Nanobody variants against a Pseudomonas DUF6957 domain-containing protein

The target, a DUF6957 domain-containing protein from Pseudomonas: MPISIEDAFQFLYGEGEKVAGWSSDPEGLVSLAQDAFPGKPYCLVKRWVVAEMSGPEDELTALVFEGLLTKVIFAHEVVRDSRNRFPPGHWVRSNFGISYDHPCVFETGSTLYLLLGDGCRKQASLDTVFSLRP

The starting nanobody, numbered sequentially along its chain: EVQLVESGGGVVQPGGSLRLSCAASGFTLSKVFMYWYRQAAGIERELIASILYRGGTSYVDSVKGRFTISRDNSENTMYLQMNSLRAEDTGLYYCASLVDEDGDEDNNFYYWGQGTLVTVSS

Predicted structure:
């Protein structure tokens, strides 16, 4: 069964809490990330959203027990993916994060999402975020 | 092609039990997060139980202690054991999965079954 079209639209295009990202030279962020996570693939993104998962408390707790953050990155624009999985300009949605210590470096199991420019934070349900088809 | 097919729904008296099945094809169940949702007439679909990649389970308060989610990787099937059923448990029950697209953790999608009807009435 399809998700709410209204919820998907609000997540993609609605207002969110503004969040500052990396405002300097993008290669500086790549260098910082490579120093902290040697050899890990990365994806530089713009127009990003930190999706904070909403839902039943037990579901969020179970994600944490799996070693996951209850956060996902959605970005309207890939700038550069180090593995060339997505061409520049393509959208991307990460899996759940595993660390988010530096505010511009969002780590998933496979990838460092490097957050360029300003983005926003939104709350959304799992089924909204993982059913998006922009 | 990824497919989820629910079965096991039916009519049962209050206090009774049912076991729902969700048969998966087109992916390996052991590498995904699996969910049960239900939808009563006139209300939004509600997440009621989950079983995650490493076996962690969760339940909404209204079903805790009565429902048990499980999976059998050899049968590629997820189950929902429903005990002590109540009239308010009546609805369409859907399974859903968050599929890992062959090891690409990014851009994966939620897939939905078509649902199986559970009616609890005297």
């Amino acid at each position: 069964m399809p998700i709410s079209i209204e919820d998907a639209f609000q997540f993609l295009y609605g207002e969110g809490e503004k969040v500052a990202g990396w405002s300097s030279d993008p290669e500086g962020l790549v260098s910082l990330a490579q120093d902290a996570f040697p050899g890990k693939p990365y994806c530089l993104v713009k127009r990003w959203v930190v999706a904070e998962m909403s839902g039943p408390e037990d579901e969020l707790t179970a994600l944490v027990f799996e070693g996951l953050l209850t956060k996902v990155i959605f970005a309207h624009e890939v700038v550069r993916d180090s593995r060339n999985r997505f061409p520049p300009g393509h959208w991307v949605r990460s899996n759940f994060g595993i660390s988010y210590d530096h505010p511009c470096v969002f780590e998933t199991g496979s990838t460092l999402y490097l957050l360029l420019g300003d983005g926003c934070r939104k709350q959304a349900s799992l089924d909204t975020v993982f059913s998006l088809r922009p | 092609e990824v497919q989820l097919v629910e079965s096991g729904g039916g009519v049962v008296q209050p206090g009774g039990s049912l076991r729902l099945s969700c048969a998966a094809s087109g992916f390996t169940l052991s590498k995904v997060f699996m969910y049960w949702y239900r939808q009563a007439a006139g209300i939004e679909r509600e997440l009621i139980a989950s079983i995650l990649y490493r076996g962690g389970t969760s339940y909404v308060d209204s079903v805790k202690g009565r429902f048990t989610i499980s999976r059998d990787n050899s049968e590629n099937t997820m189950y929902l054991q429903m005990n002590s059923l109540r009239a308010e448990d009546t609805g369409l029950y859907y399974c859903a999965s968050l599929v890992d697209e062959d090891g690409d953790e990014d851009n994966n999608f939620y897939y939905w079954g078509q649902g199986t009807l559970v009616t609890v009435s005297s």

Nothing here has been assayed, and all structures and effects on binding are a model's predictions.

1. With the starting nanobody as the reference, what does N107->D in its CDR3 do? Result: The change is predicted to be harmful. Binder N107 rests against target F86, W91 and V92 and hydrogen-bonds to the backbone of R93. Aspartate has nearly the same shape but adds a charge and cannot donate a side-chain hydrogen bond, so the neutral amide may matter. The candidate has no reliable pose in which to check this.

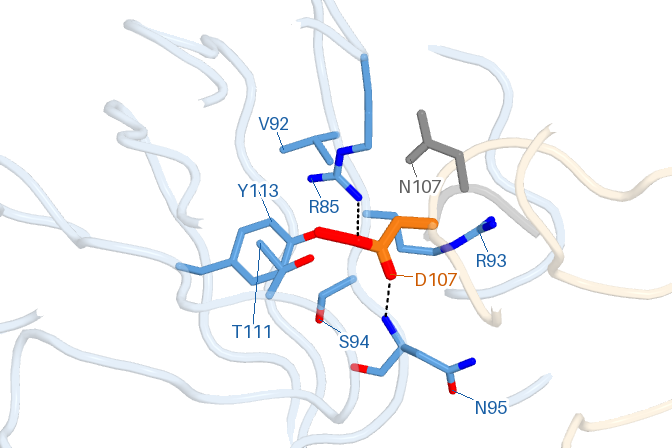
N107->D near target V92, R93 and S94, with the old side chain gray, the new one orange and target residues blue. Only one of the repeated predictions is pictured each time, with dashes for its possible hydrogen bonds; the text goes by what most predictions agree on, which may be fewer bonds.

2. How does S50->V in CDR2 fare? Result: It is predicted to be deleterious. Binder S50 hydrogen-bonds to E59 on a target helix. The valine's contacts are uncertain, but it has no hydroxyl to offer that carboxylate and takes up more room.

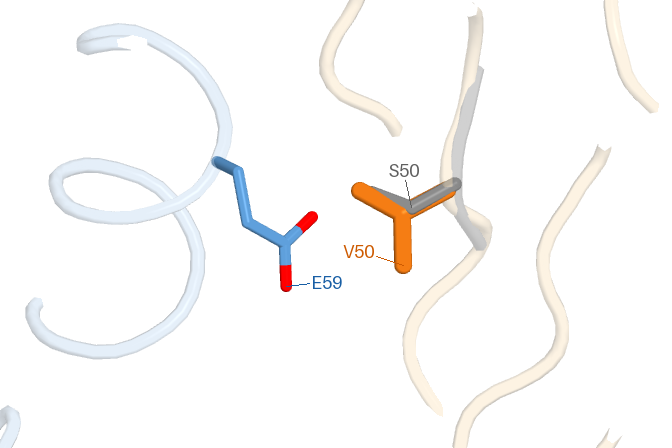
S50->V beside target E59, with the variant laid onto the reference pose.

3. What follows from Y59->H + F109->E, in CDR2 and CDR3? Result: Together they are predicted to be harmful. Binder Y59 only grazes target D58, while F109 lies against target R133. Glutamate could in principle pair with that arginine, but no dependable complex emerges, and the two changes cannot be judged separately.

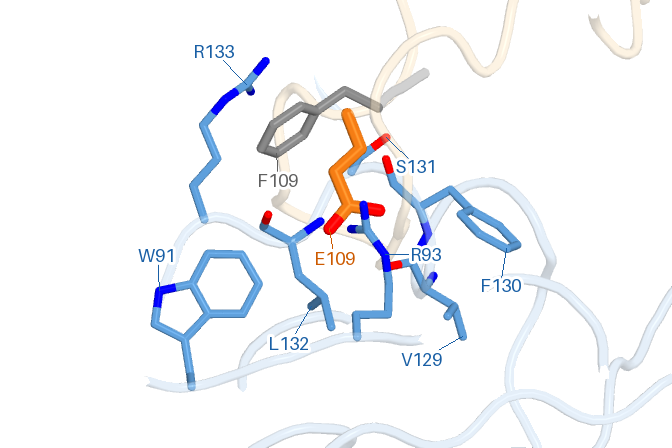
F109->E, overlaid on the reference pose near target W91, R93 and R133.

4. What happens with E105->Q + N107->Y, both in CDR3? Result: A deleterious effect is predicted. In the reference, the backbone of E105 bonds to target N95, and N107 sits against target F86, W91 and V92. Glutamine removes a charge and tyrosine adds a ring that may not fit, but the new pose is too uncertain to assign blame.

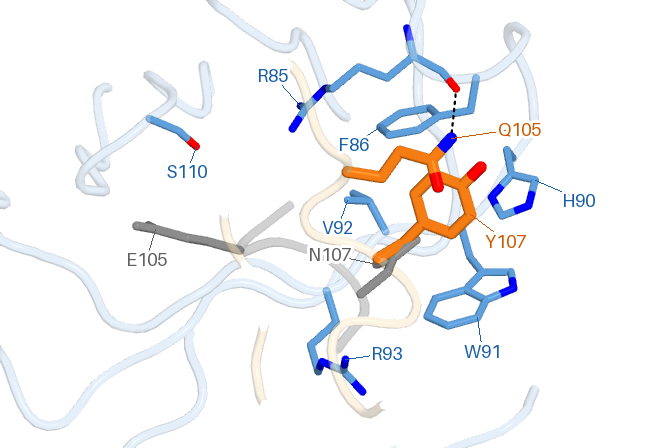
E105->Q + N107->Y among target R85, F86, W91 and R93.

5. How does S50->H in CDR2 compare with the reference? Result: This candidate is predicted to be harmful, and the model cannot place it with confidence. Histidine can donate a hydrogen bond, as serine does to target E59, but is much larger. Taken with valine, this suggests that the position needs a side chain both small and polar.

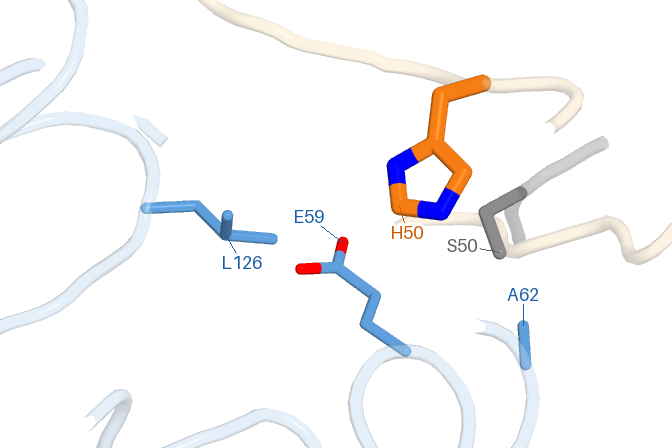
S50->H with target E59, A62 and L126.

6. What is the effect of D106->L in CDR3? Result: The model predicts it to be deleterious. Binder D106 forms a salt bridge with target R85 and hydrogen-bonds to target T111, Y113 and the backbone of N95. Leucine's hydrocarbon side chain can make none of these bonds, a likely explanation, although its own contacts are unresolved.

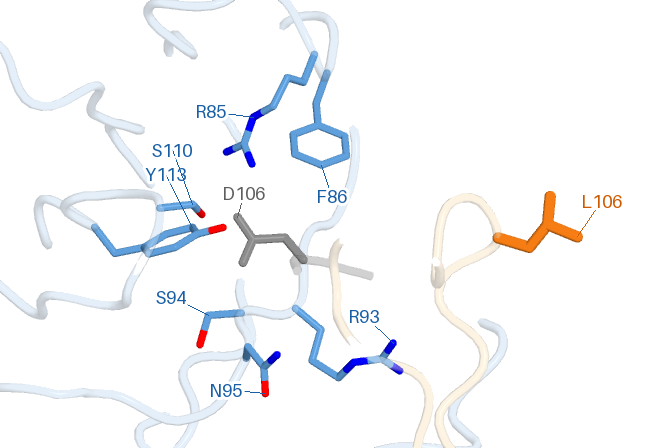
D106->L, laid onto the reference pose beside target R85, N95 and Y113.

7. Where does S58->T + N107->L, spanning CDR2 and CDR3, lead? Result: The pair is predicted to be harmful, so the starting nanobody remains the reference. Binder S58 touches target D58 and hydrogen-bonds to target E59. Threonine keeps the hydroxyl but adds a methyl, while leucine removes the N107 amide near the backbone of target R93. Either could be responsible, and there is no trustworthy pose to consult.

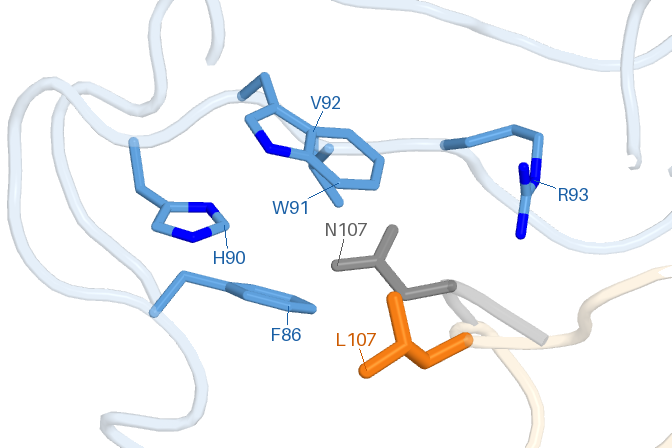
N107->L near target F86, W91, V92 and R93.

8. What does Y110->L in CDR3 do? Result: It is predicted to be strongly beneficial, and this candidate becomes the reference. Leucine keeps tyrosine's packing against target D127 and F130 and its backbone hydrogen bond with F130, and also reaches L126. Binder Y35 and Y37 now meet target L126 and D127 respectively, and the backbone of binder Y59 bonds to target D58. The smaller hydrophobic side chain probably lets the nanobody settle more snugly against the helix carrying L126.

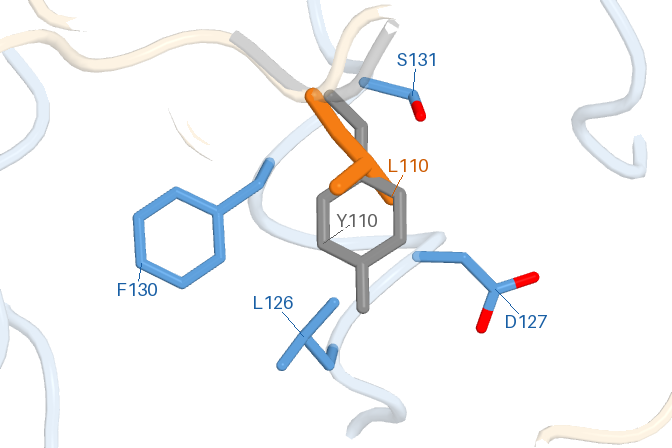
Y110->L against target L126, D127, F130 and S131.

9. With L110 carried forward, how does L52->R + Y111->Q, in CDR2 and CDR3, fare? Result: The combination is predicted to be very harmful. Binder L52 lies against target A62, L63 and E66, whereas arginine forms salt bridges with target E59 and D127 and touches L126. Binder Y111 only brushes target R133, and glutamine finds no steady partner. The pose shifts, and framework Y37 and L47 lose packing, so the new salt bridges appear not to make up for the disturbed fit.

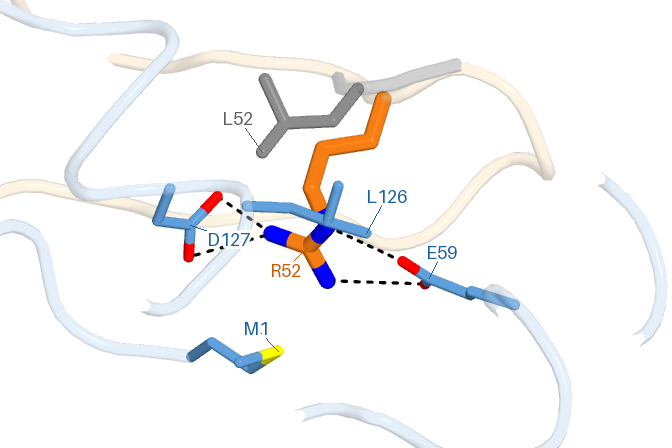
L52->R near target E59, L126 and D127, with the old binder laid onto the new pose.

10. What about L52->Q + G56->E, both in CDR2? Result: A strongly deleterious effect is predicted. Glutamine keeps contact with target A62 and E66 but loses L63. Glutamate touches target F65, yet glycine's backbone hydrogen bond to target E66 disappears, as does the bond from binder R54 to that residue's backbone. Weaker hydrophobic packing or an acid placed near E66 could each contribute.

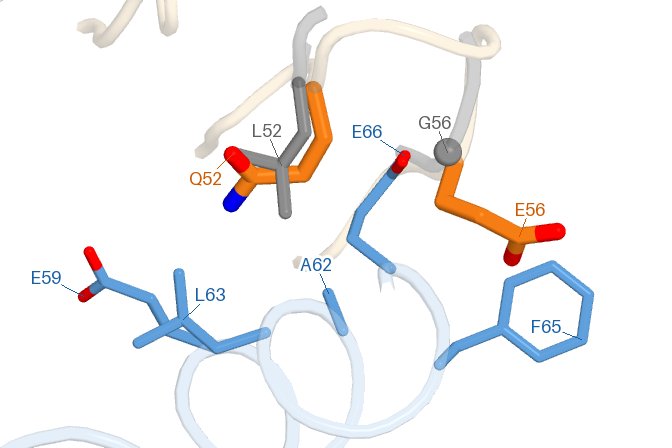
L52->Q + G56->E beside target A62, L63, F65 and E66.

11. How does the design respond to D104->P in CDR3? Result: Proline here is predicted to be harmful. In this reference D104 only skims target R85 and F86, while proline packs against R85, so the contacts do not explain the outcome. Losing a negative charge near an arginine is one possible cause.

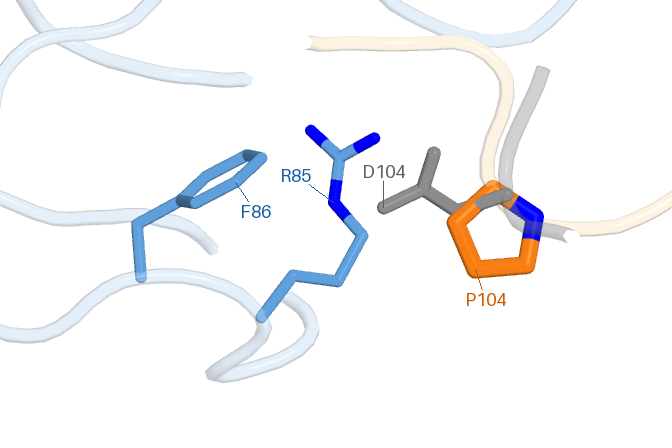
D104->P next to target R85 and F86.

12. What comes of N107->S in CDR3? Result: The change is predicted to be highly deleterious. Asparagine packs against target F86 and W91 and bonds to the backbone of R93, which serine scarcely reaches. The nanobody shifts, and its neighboring D106 loses the salt bridge to target R85. Since aspartate also fares poorly, both the length and the neutral amide of asparagine seem to help seat this loop.

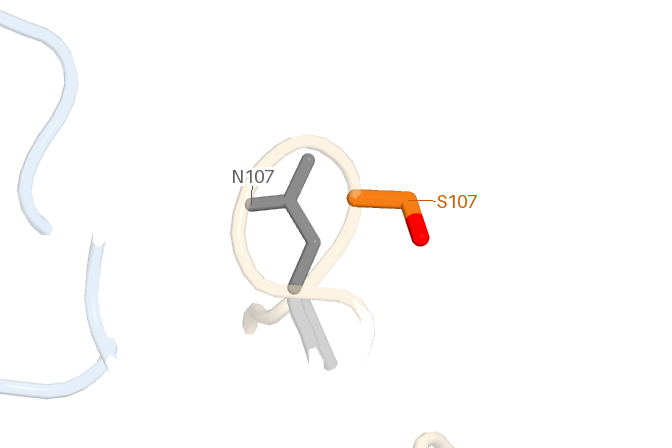
N107->S, with the old binder laid onto the new pose and no target residue close enough to draw.

13. What does S58->R in CDR2 bring? Result: It is predicted to be very harmful. Arginine gives up serine's contact with target D58 and hydrogen bond to target E59, lying against A62 and F65 instead. Binder Y59 loses its bond to D58, and binder L52 its contact with target L63, though binder E101 and Y111 gain bonds to target R133. Despite the nearby acids, a short hydroxyl side chain apparently fits better than a long positive one.

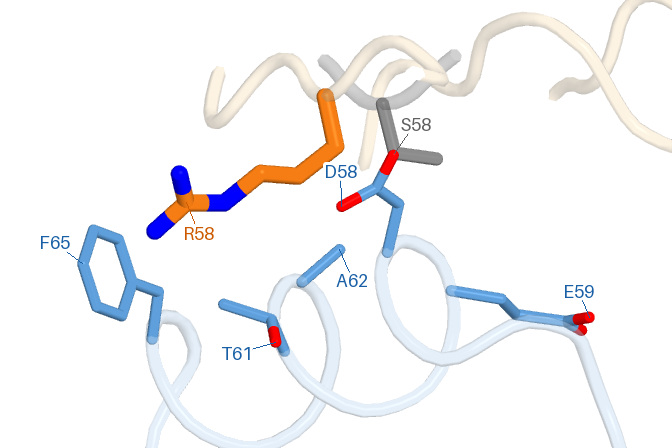
S58->R with target D58, E59, A62 and F65.

14. How does G56->N in CDR2 compare? Result: This candidate is predicted to be helpful and takes over as the reference. Asparagine preserves glycine's backbone hydrogen bond to target E66, adds a side-chain bond to it, and packs against A62, F65 and E66. Binder R54 loses its bond to the E66 backbone, but a neutral donor that also covers the helix surface plausibly outweighs that loss.

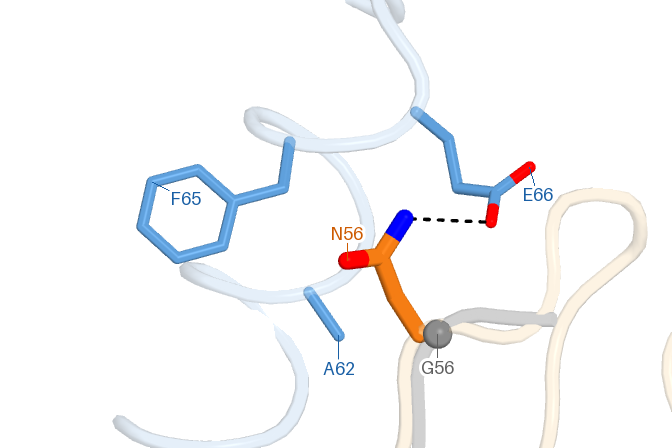
G56->N against target A62, F65 and E66.

15. With N56 and L110 in place, what does D104->K in CDR3 do? Result: Lysine is predicted to be strongly deleterious. The backbone of D104 bonds to target R85 in this reference, whereas lysine rests on target F86. Farther away, binder Y37 loses its packing against target D127, and binder R54 its backbone bond to target E66. Removing the charge with proline and reversing it with lysine are both unfavorable, which suggests that an acid suits the surroundings of R85.

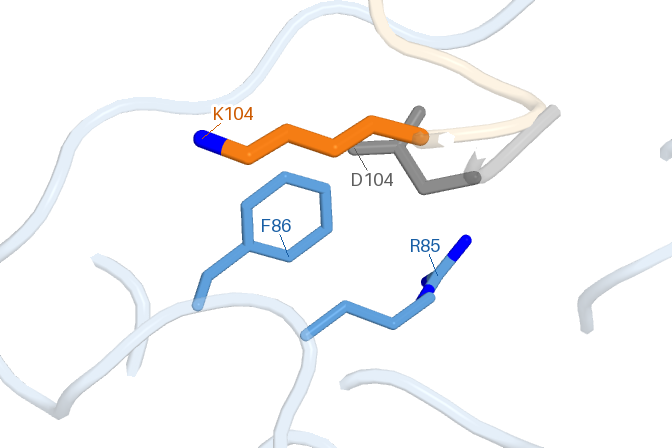
D104->K beside target R85 and F86.

16. What follows from Y53->I + N108->P, in CDR2 and CDR3? Result: The pair is predicted to be beneficial, and both changes are kept. Isoleucine retains the backbone hydrogen bond to target E66. Proline retains the one to target R93 and adds packing against N95 and F130. Nearby, binder E105 gains a salt bridge with target R83 and a backbone bond to R85, while binder D104 and D106 lose their bonds to R85. Proline may steady a useful loop shape, but neither change is tested alone.

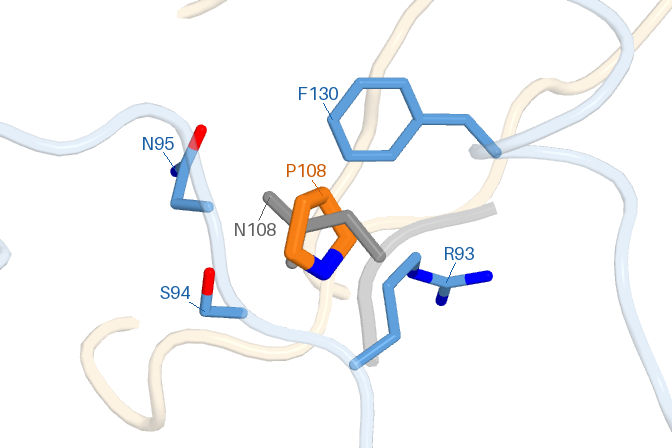
N108->P among target R93, S94, N95 and F130.

The best design of the series carries Y53->I + G56->N + N108->P + Y110->L and is predicted to be far better than the start, with a confidently modelled interface.

Its sequence: EVQLVESGGGVVQPGGSLRLSCAASGFTLSKVFMYWYRQAAGIERELIASILIRGNTSYVDSVKGRFTISRDNSENTMYLQMNSLRAEDTGLYYCASLVDEDGDEDNPFLYWGQGTLVTVSS

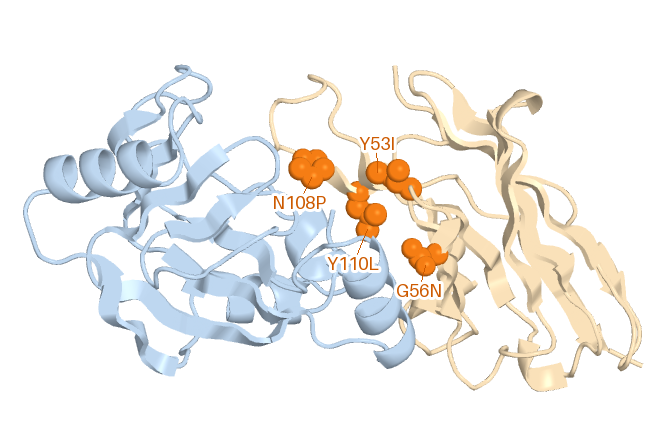
The whole final complex, with the target pale blue, the binder pale orange and side chains that differ from the start as orange spheres.

What does this target want from a binder? At the target helix bearing L126, D127 and F130, the predictions favor compact hydrophobic packing, with leucine rather than tyrosine at binder position 110, supported by Y35, Y37 and L98. Along the acidic target helix from D58 to E66, they favor small hydroxyl side chains at binder positions 50 and 58 for target E59, and a neutral amide at 56 for target E66. Binder L52 covers target A62 and L63, although its replacements are tested only in pairs.

Around target R85, F86 and R93 to N95, the predictions favor a CDR3 with aspartates at 104 and 106 and asparagine at 107. Proline at 108 is favored in combination with isoleucine at 53 in CDR2. The predictions argue against bulkier side chains at binder positions 50 and 58, against removing the charge at 104 or 106, and against replacing N107 even with a similar shape. New salt bridges appear to be a poor trade when they displace existing packing and hydrogen bonds.